Client: My target is a HicB family antitoxin from a type II toxin-antitoxin system of Lactiplantibacillus.

Its sequence is: MLVSYPALFYYDSSESVPFFITFPDFKNSSTQGKNVTDAMAMATDWLGINGADYLENGHMIPAPSALAVISLKQNNPYPNDLHYDSEQSFKSMVLVDLEAYLNGKTKVQKKLSQFRSR

My starting design is a 68-residue minibinder: MKALFVNVDGERFSITFRPDAEPKDLRRIFRLQFVKAKKLGSEEMIEKFLREVAKYDPEFAEELKKAA

The two are predicted to dock like this:
Amino acid sequence: MLVSYPALFYYDSSESVPFFITFPDFKNSSTQGKNVTDAMAMATDWLGINGADYLENGHMIPAPSALAVISLKQNNPYPNDLHYDSEQSFKSMVLVDLEAYLNGKTKVQKKLSQFRSR
Amino acid sequence: MKALFVNVDGERFSITFRPDAEPKDLRRIFRLQFVKAKKLGSEEMIEKFLREVAKYDPEFAEELKKAA
């Protein structure tokens, strides 16, 4: 199941891991990355891990926001504490295959449901 | 990939980081999430968050606790 979500990539060269990454559709969400490529990979993994966790626990996954309606400034989750270089920070859609992060729990739950329905 | 999850009173915190991350590399992300936990959380939220941080950096967890 392929899904896409916007993410915000806050860059601060003074930090040992320069990119701080957040997901506006998911409260209290964060990951980090050393450079653009690493940050994009970490963002994909965050979405995969957390999106699968929503599905496996029967929670409604949030609908993705359009990239155009979010911004680094307006959607900064820590406006007094998160400093960033606006020229090196960016926003991007992140593609993930949620099915690749389901670790076989769906198959186990399907077997258990079949036993219970007997 | 490693993850720190805390879920209290319908508030869910989710942080991911590389398994080889050094404690110094996690201090910003832990500090920022702790700011949010203090702002939104109950005593239970704060305690659980600090307990999870202590698994990776017990000295920093104590530093955060004293600053609260």

How does it sit on the target?

Consultant: Every structure and effect described here is a computer prediction, not a measurement. The binder's second strand pairs with a target strand, with Ser14 and Thr16 making backbone hydrogen bonds to target Ser30 and resting against target Trp46. On either side, binder Arg12 and Arg18 form salt bridges with target Asp53 and Asp38, respectively. The binder's first helix gathers Arg28, Ile29 and Leu32 around target Phe20.

Client: What do Ala3Val and Phe5Ile do in the first strand?

Consultant: They are predicted to stabilize the complex, and both are carried forward. Ala3 has no steady contact, whereas valine reaches target Ile49 and Val108. Position 5 only grazes the target with either side chain. The added hydrophobic packing is a plausible cause, though neither mutation is tested alone.

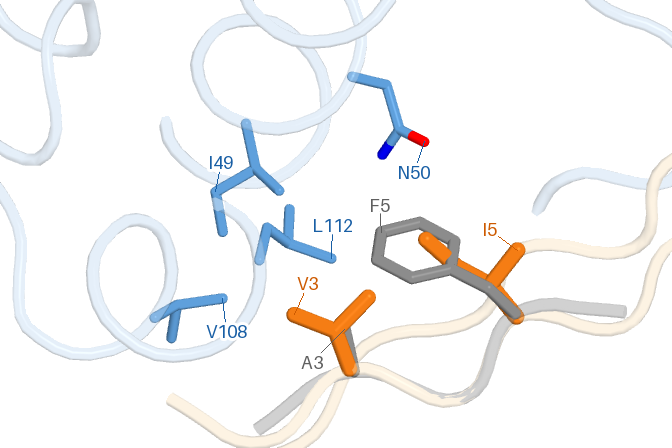
Ala3Val and Phe5Ile, with old side chains in gray, new ones in orange, and target Ile49, Asn50, Val108 and Leu112 in blue. In every panel, a dashed line is a polar contact in that particular model; a bond that most other predictions lack is treated as absent in the text.

Client: Building on that, what about Arg12Thr, Leu32Tyr and Val35Lys?

Consultant: This design is predicted to be harmful compared with the best design so far. On the helix, Tyr32 adds contact with target Leu82, and Lys35 forms a salt bridge with target Asp81. On the strand, however, the short threonine loses arginine's bonds to target Asn50 and Asp53, which may outweigh those gains.

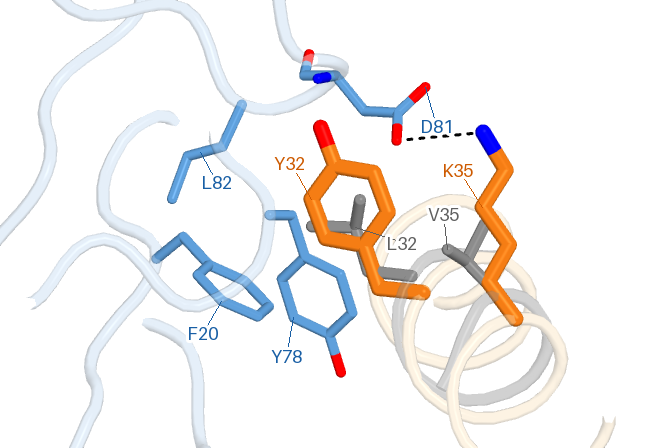
Leu32Tyr and Val35Lys beside target Phe20, Tyr78, Asp81 and Leu82.

Client: And Ser14Asn with Leu32Phe?

Consultant: The pair is predicted to destabilize the complex greatly. Asn14 keeps serine's contacts with target Ser30, Trp46 and Asn50 but loses the backbone pairing with target Asn28. Phe32 retains leucine's contacts and adds target Leu82. These modest changes hardly explain so large an effect, although either bigger side chain might crowd its site.

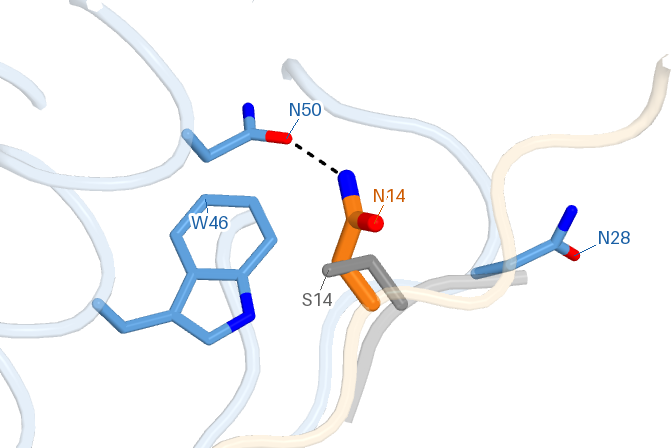
Ser14Asn with target Asn28, Trp46 and Asn50.

Client: How do Arg12Trp and Ile29Tyr fare?

Consultant: They are predicted to be very harmful. Trp12 lies against target Leu112 but gives up the bonds to target Asn50 and Asp53. On the helix, Ile29 fits against target Phe20, Ser30, Thr31 and Gln32, while tyrosine merely brushes Ser30. Either loss could be responsible.

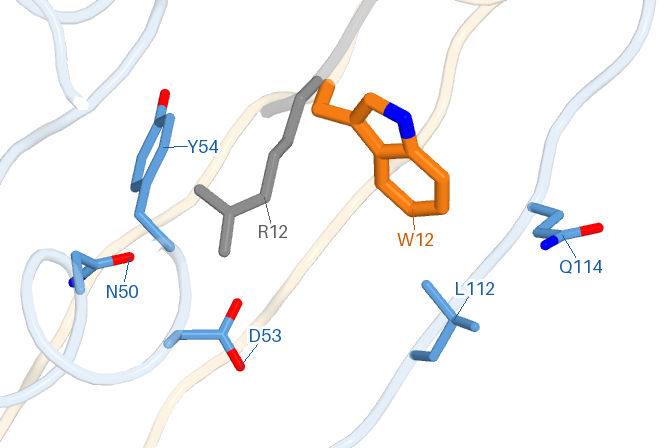
Arg12Trp with target Asn50, Asp53, Tyr54 and Leu112.

Client: What happens with Met1Asn, Val3Gln and Lys36Phe?

Consultant: Together they are predicted to be harmless but no improvement, so they are not kept. Near the binder's N-terminus, packing on target Ile49 gives way to hydrogen bonds from Asn1 to target Asp45 and from Gln3 to target Asn50, perhaps an even trade. Phe36 still touches target Asn28 and Tyr78, without lysine's bond to the backbone of target Pro77.

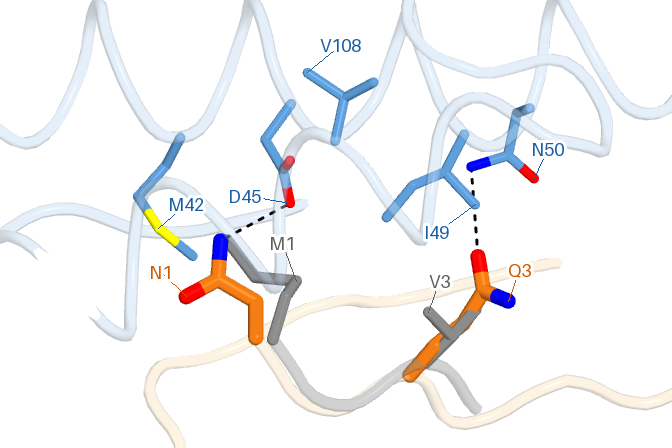
Met1Asn and Val3Gln near target Met42, Asp45, Ile49 and Asn50.

Client: What about Phe17Ala and Lys24Glu?

Consultant: That combination is predicted to destabilize the complex. Lys24, on the helix, has a backbone hydrogen bond with target Ser16, while glutamate makes no lasting contact. Phe17, on the second strand, only skims the target, so any cost of shrinking it may come from weaker packing within the binder.

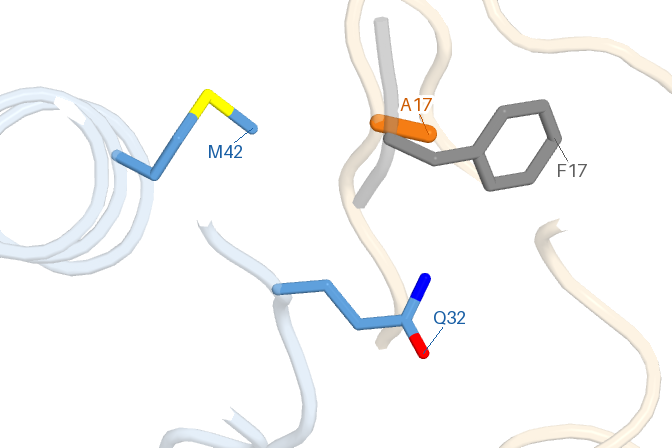
Phe17Ala near target Gln32 and Met42.

Client: How about Glu11Asp, Lys24Tyr and Ile29Tyr?

Consultant: These are predicted to destabilize the complex severely. The shorter Asp11 loses glutamate's bonds to target Lys27 and Asn28, and Tyr24 touches target Ser16 without the hydrogen bond. Tyr29 again loses isoleucine's packing, and binder Thr16 no longer pairs with target Ser30. Both designs containing Tyr29 fare badly, suggesting that its ring does not fit beside the paired strands.

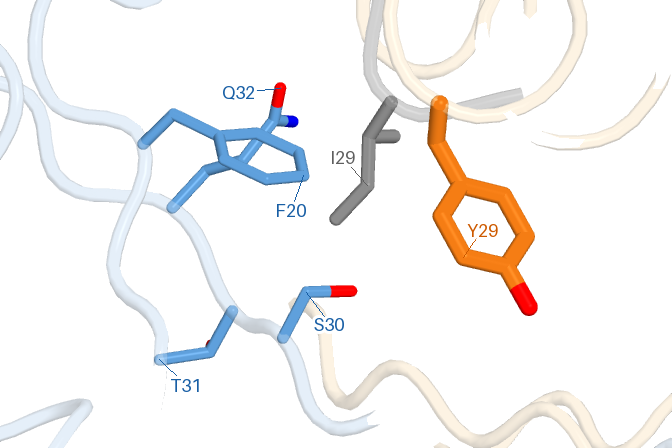
Ile29Tyr with target Phe20, Ser30, Thr31 and Gln32.

Client: What do Phe17Glu and Val35Ile do?

Consultant: They are predicted to be very harmful, even though Glu17 gains a hydrogen bond to target Gln32. Ile35 meets target Asp81 just as valine does, while binder Arg18 loses contact with target Met42. Replacing a hydrophobic ring with a charge may unsettle the end of the strand and the following loop.

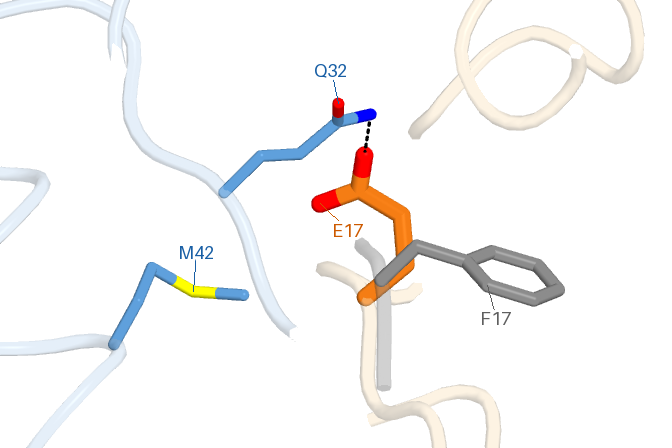
Phe17Glu beside target Gln32 and Met42.

Client: And Phe13Tyr with Lys36Gly?

Consultant: This design is predicted to be harmful. Tyr13, in the second strand, preserves the contact with target Asn28. Glycine has no side chain to replace lysine's packing on target Asn28 and Tyr78 or its bond to target Pro77, and it tends to weaken helices, making it the likelier cause.

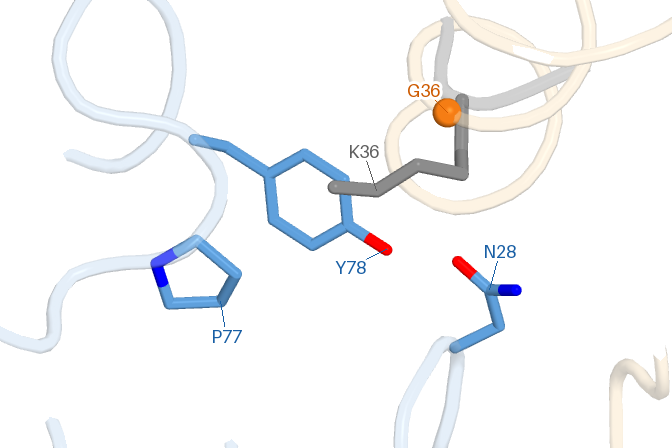
Lys36Gly with target Asn28, Pro77 and Tyr78.

Client: What is the effect of Thr16Asn, Arg28Phe and Lys36Phe?

Consultant: The prediction is a strongly destabilized complex. Asn16 keeps the backbone pairing but loses threonine's side-chain hydrogen bond to target Thr31. Phe28 leaves target Phe20 and cannot donate arginine's hydrogen bonds to the backbone of target Val17, Pro18 and Phe19. Since Lys36Phe also appears in a harmless combination, suspicion falls on the other two.

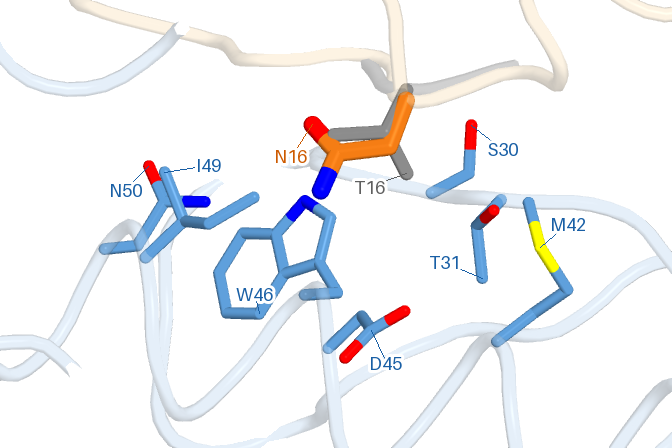
Thr16Asn with target Ser30, Thr31 and Trp46 among its neighbors.

Client: How do Asp25Leu, Gln33Thr and Lys36Glu turn out?

Consultant: These helix mutations are predicted to do considerable harm. Leu25 stays against target Val17 but cannot make aspartate's hydrogen bond to target Ser16. Glu36 retains only faint contact with target Asn28 and Tyr78, and position 33 is marginal before and after. The losses at 25 and 36 may loosen both ends of the helix's contact surface.

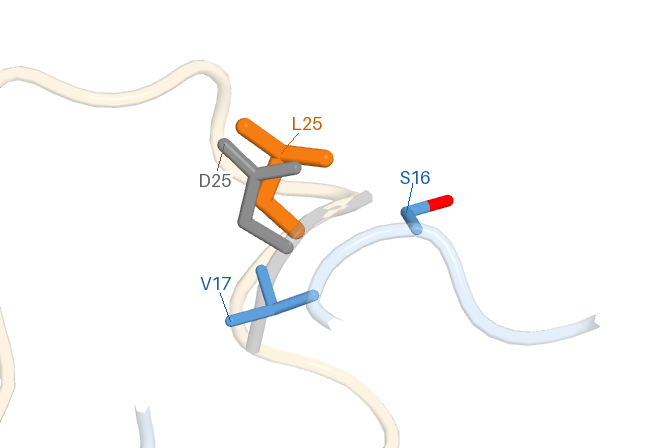
Asp25Leu next to target Ser16 and Val17.

Client: What about Phe13Pro and Arg18Met?

Consultant: They are predicted to destabilize the complex greatly, and the binder shifts position. Pro13 loses contact with target Asn28, and proline, lacking a backbone NH, generally suits strands poorly. Met18 trades the salt bridge to target Asp38 and contact with target Met42 for packing on target Thr31 and Gln32. Binder Met1 also comes away from the target helix.

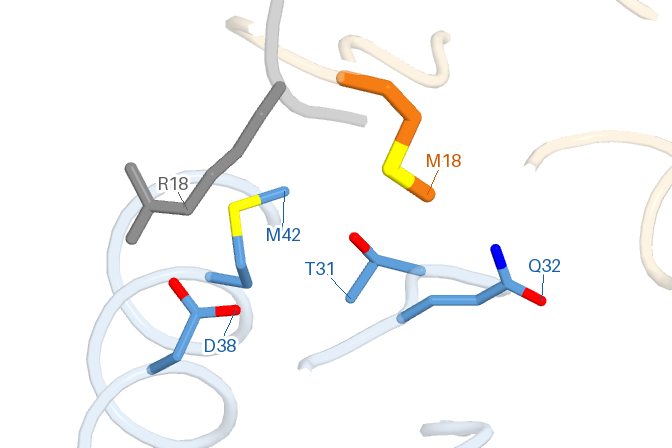
Arg18Met with target Thr31, Gln32, Asp38 and Met42.

Client: And Phe13His with Gln33Phe?

Consultant: A harmful effect is predicted. His13 still rests on target Asn28, and Phe33, like the glutamine, scarcely reaches the target, so their own contacts do not explain it. Elsewhere, binder Glu11 and Leu32 lose hydrogen bonds to target Asn28 and Tyr78, respectively.

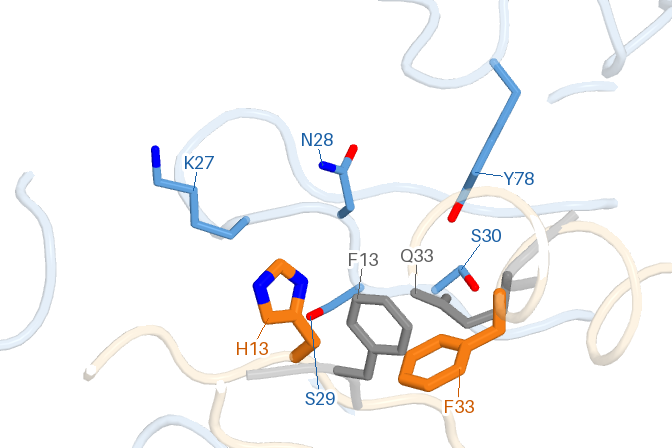
Phe13His and Gln33Phe near target Asn28, Ser30 and Tyr78.

Client: What happens with Asn7Glu, Lys36Ser and Lys48Arg?

Consultant: They are predicted to be helpful, and this becomes the best design so far. Ser36 stays against target Asn28 and hydrogen-bonds to target Tyr78, replacing lysine's bond to target Pro77. Glu7 in the first strand and Arg48 in the second helix come just within reach of target His59 and Arg116, respectively. Binder Arg12 also gains contact with target Tyr54. Serine's bond may contribute, but the mutations cannot be credited separately.

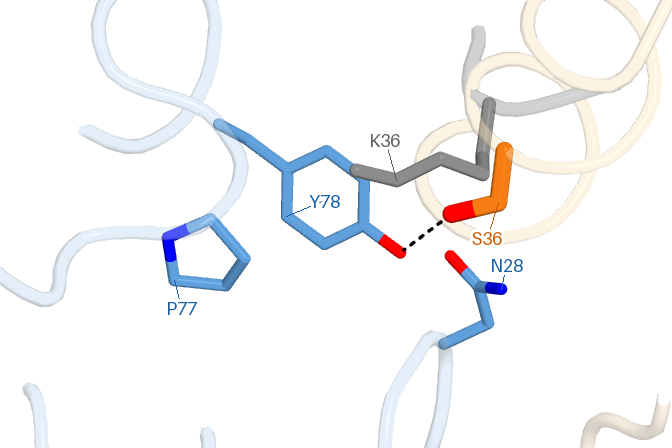
Lys36Ser with target Asn28, Pro77 and Tyr78.

Client: From there, what do Phe17Ala, Val35Ile and Arg51Glu do?

Consultant: They are predicted to destabilize the complex. Ile35 adds target Asp81 to valine's contact with target Tyr78, while position 51, in the second helix, stays off the interface. Position 17 remains peripheral, yet every design replacing its phenylalanine fares worse, which fits a role in supporting the binder's fold.

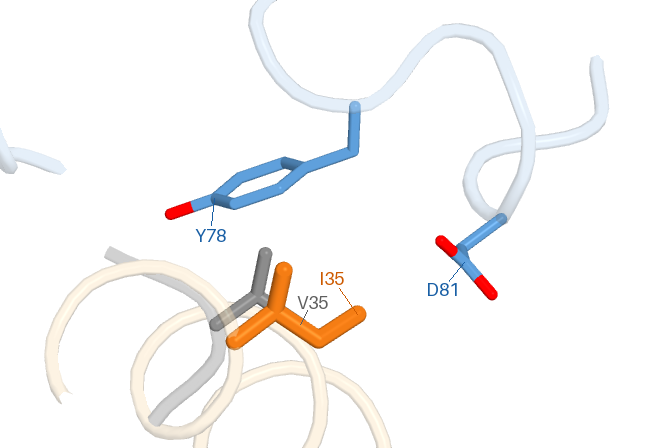
Val35Ile beside target Tyr78 and Asp81.

Client: How about Arg28Gln with Val35Ile?

Consultant: The pair is predicted to be harmless, with no clear gain, and is not kept. Gln28 loses the bond to the backbone of target Val17 but, unlike phenylalanine, still lies against both target Glu15 and Phe20. Ile35 again adds target Asp81. Packing may matter more than hydrogen bonding at position 28, unless isoleucine offsets a loss.

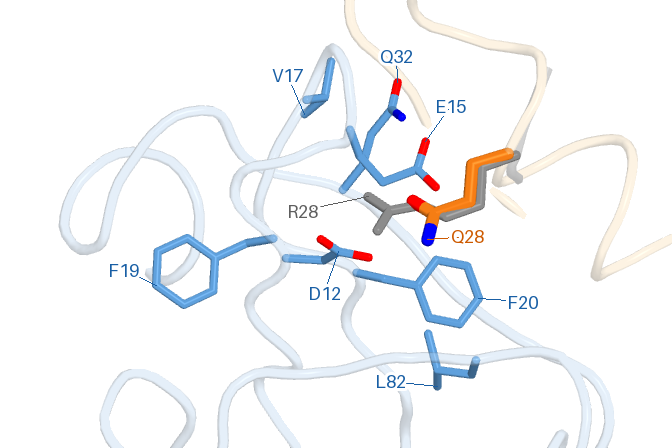
Arg28Gln with target Glu15, Val17 and Phe20.

Client: Which design is best overall?

Consultant: The one combining Ala3Val, Phe5Ile, Asn7Glu, Lys36Ser and Lys48Arg. It is predicted to form a much more stable complex than the starting design, and its interface is modeled with confidence.

Its sequence is: MKVLIVEVDGERFSITFRPDAEPKDLRRIFRLQFVSAKKLGSEEMIERFLREVAKYDPEFAEELKKAA

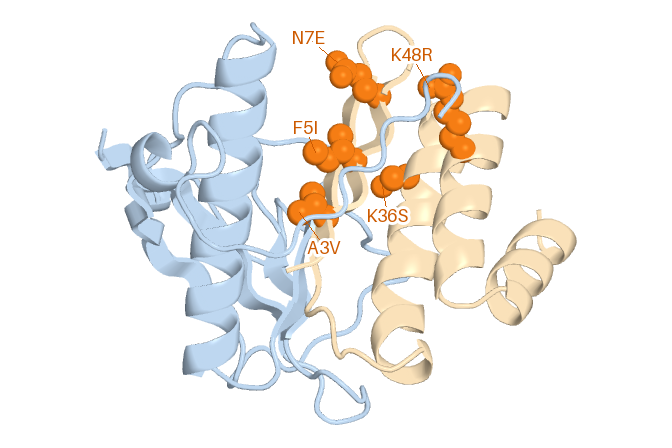
The final complex, with the target in pale blue, the binder in pale orange and side chains that differ from the start as orange spheres.

Client: So what does this target want from a binder?

Consultant: The predictions favor a strand that pairs with the target at Ser30, with small hydroxyl side chains at binder positions 14 and 16 bonding to target Asn50 and Thr31. Arginines at 12 and 18 flank it and meet target Asp53 and Asp38. On the binder's helix, they favor aspartate at 25 for target Ser16, then arginine or glutamine at 28, isoleucine at 29 and leucine at 32 around target Phe20. Valine at 3 and serine at 36 belong to helpful combinations, and Phe17 seems worth keeping despite its scant contact.

Because the mutations come in groups, the cautions are inferences. The predictions disfavor removing either flanking arginine, placing asparagine at 14 or 16, putting aromatic rings at 28, 29 or 32, introducing proline into the pairing strand, or using glycine or glutamate at 36.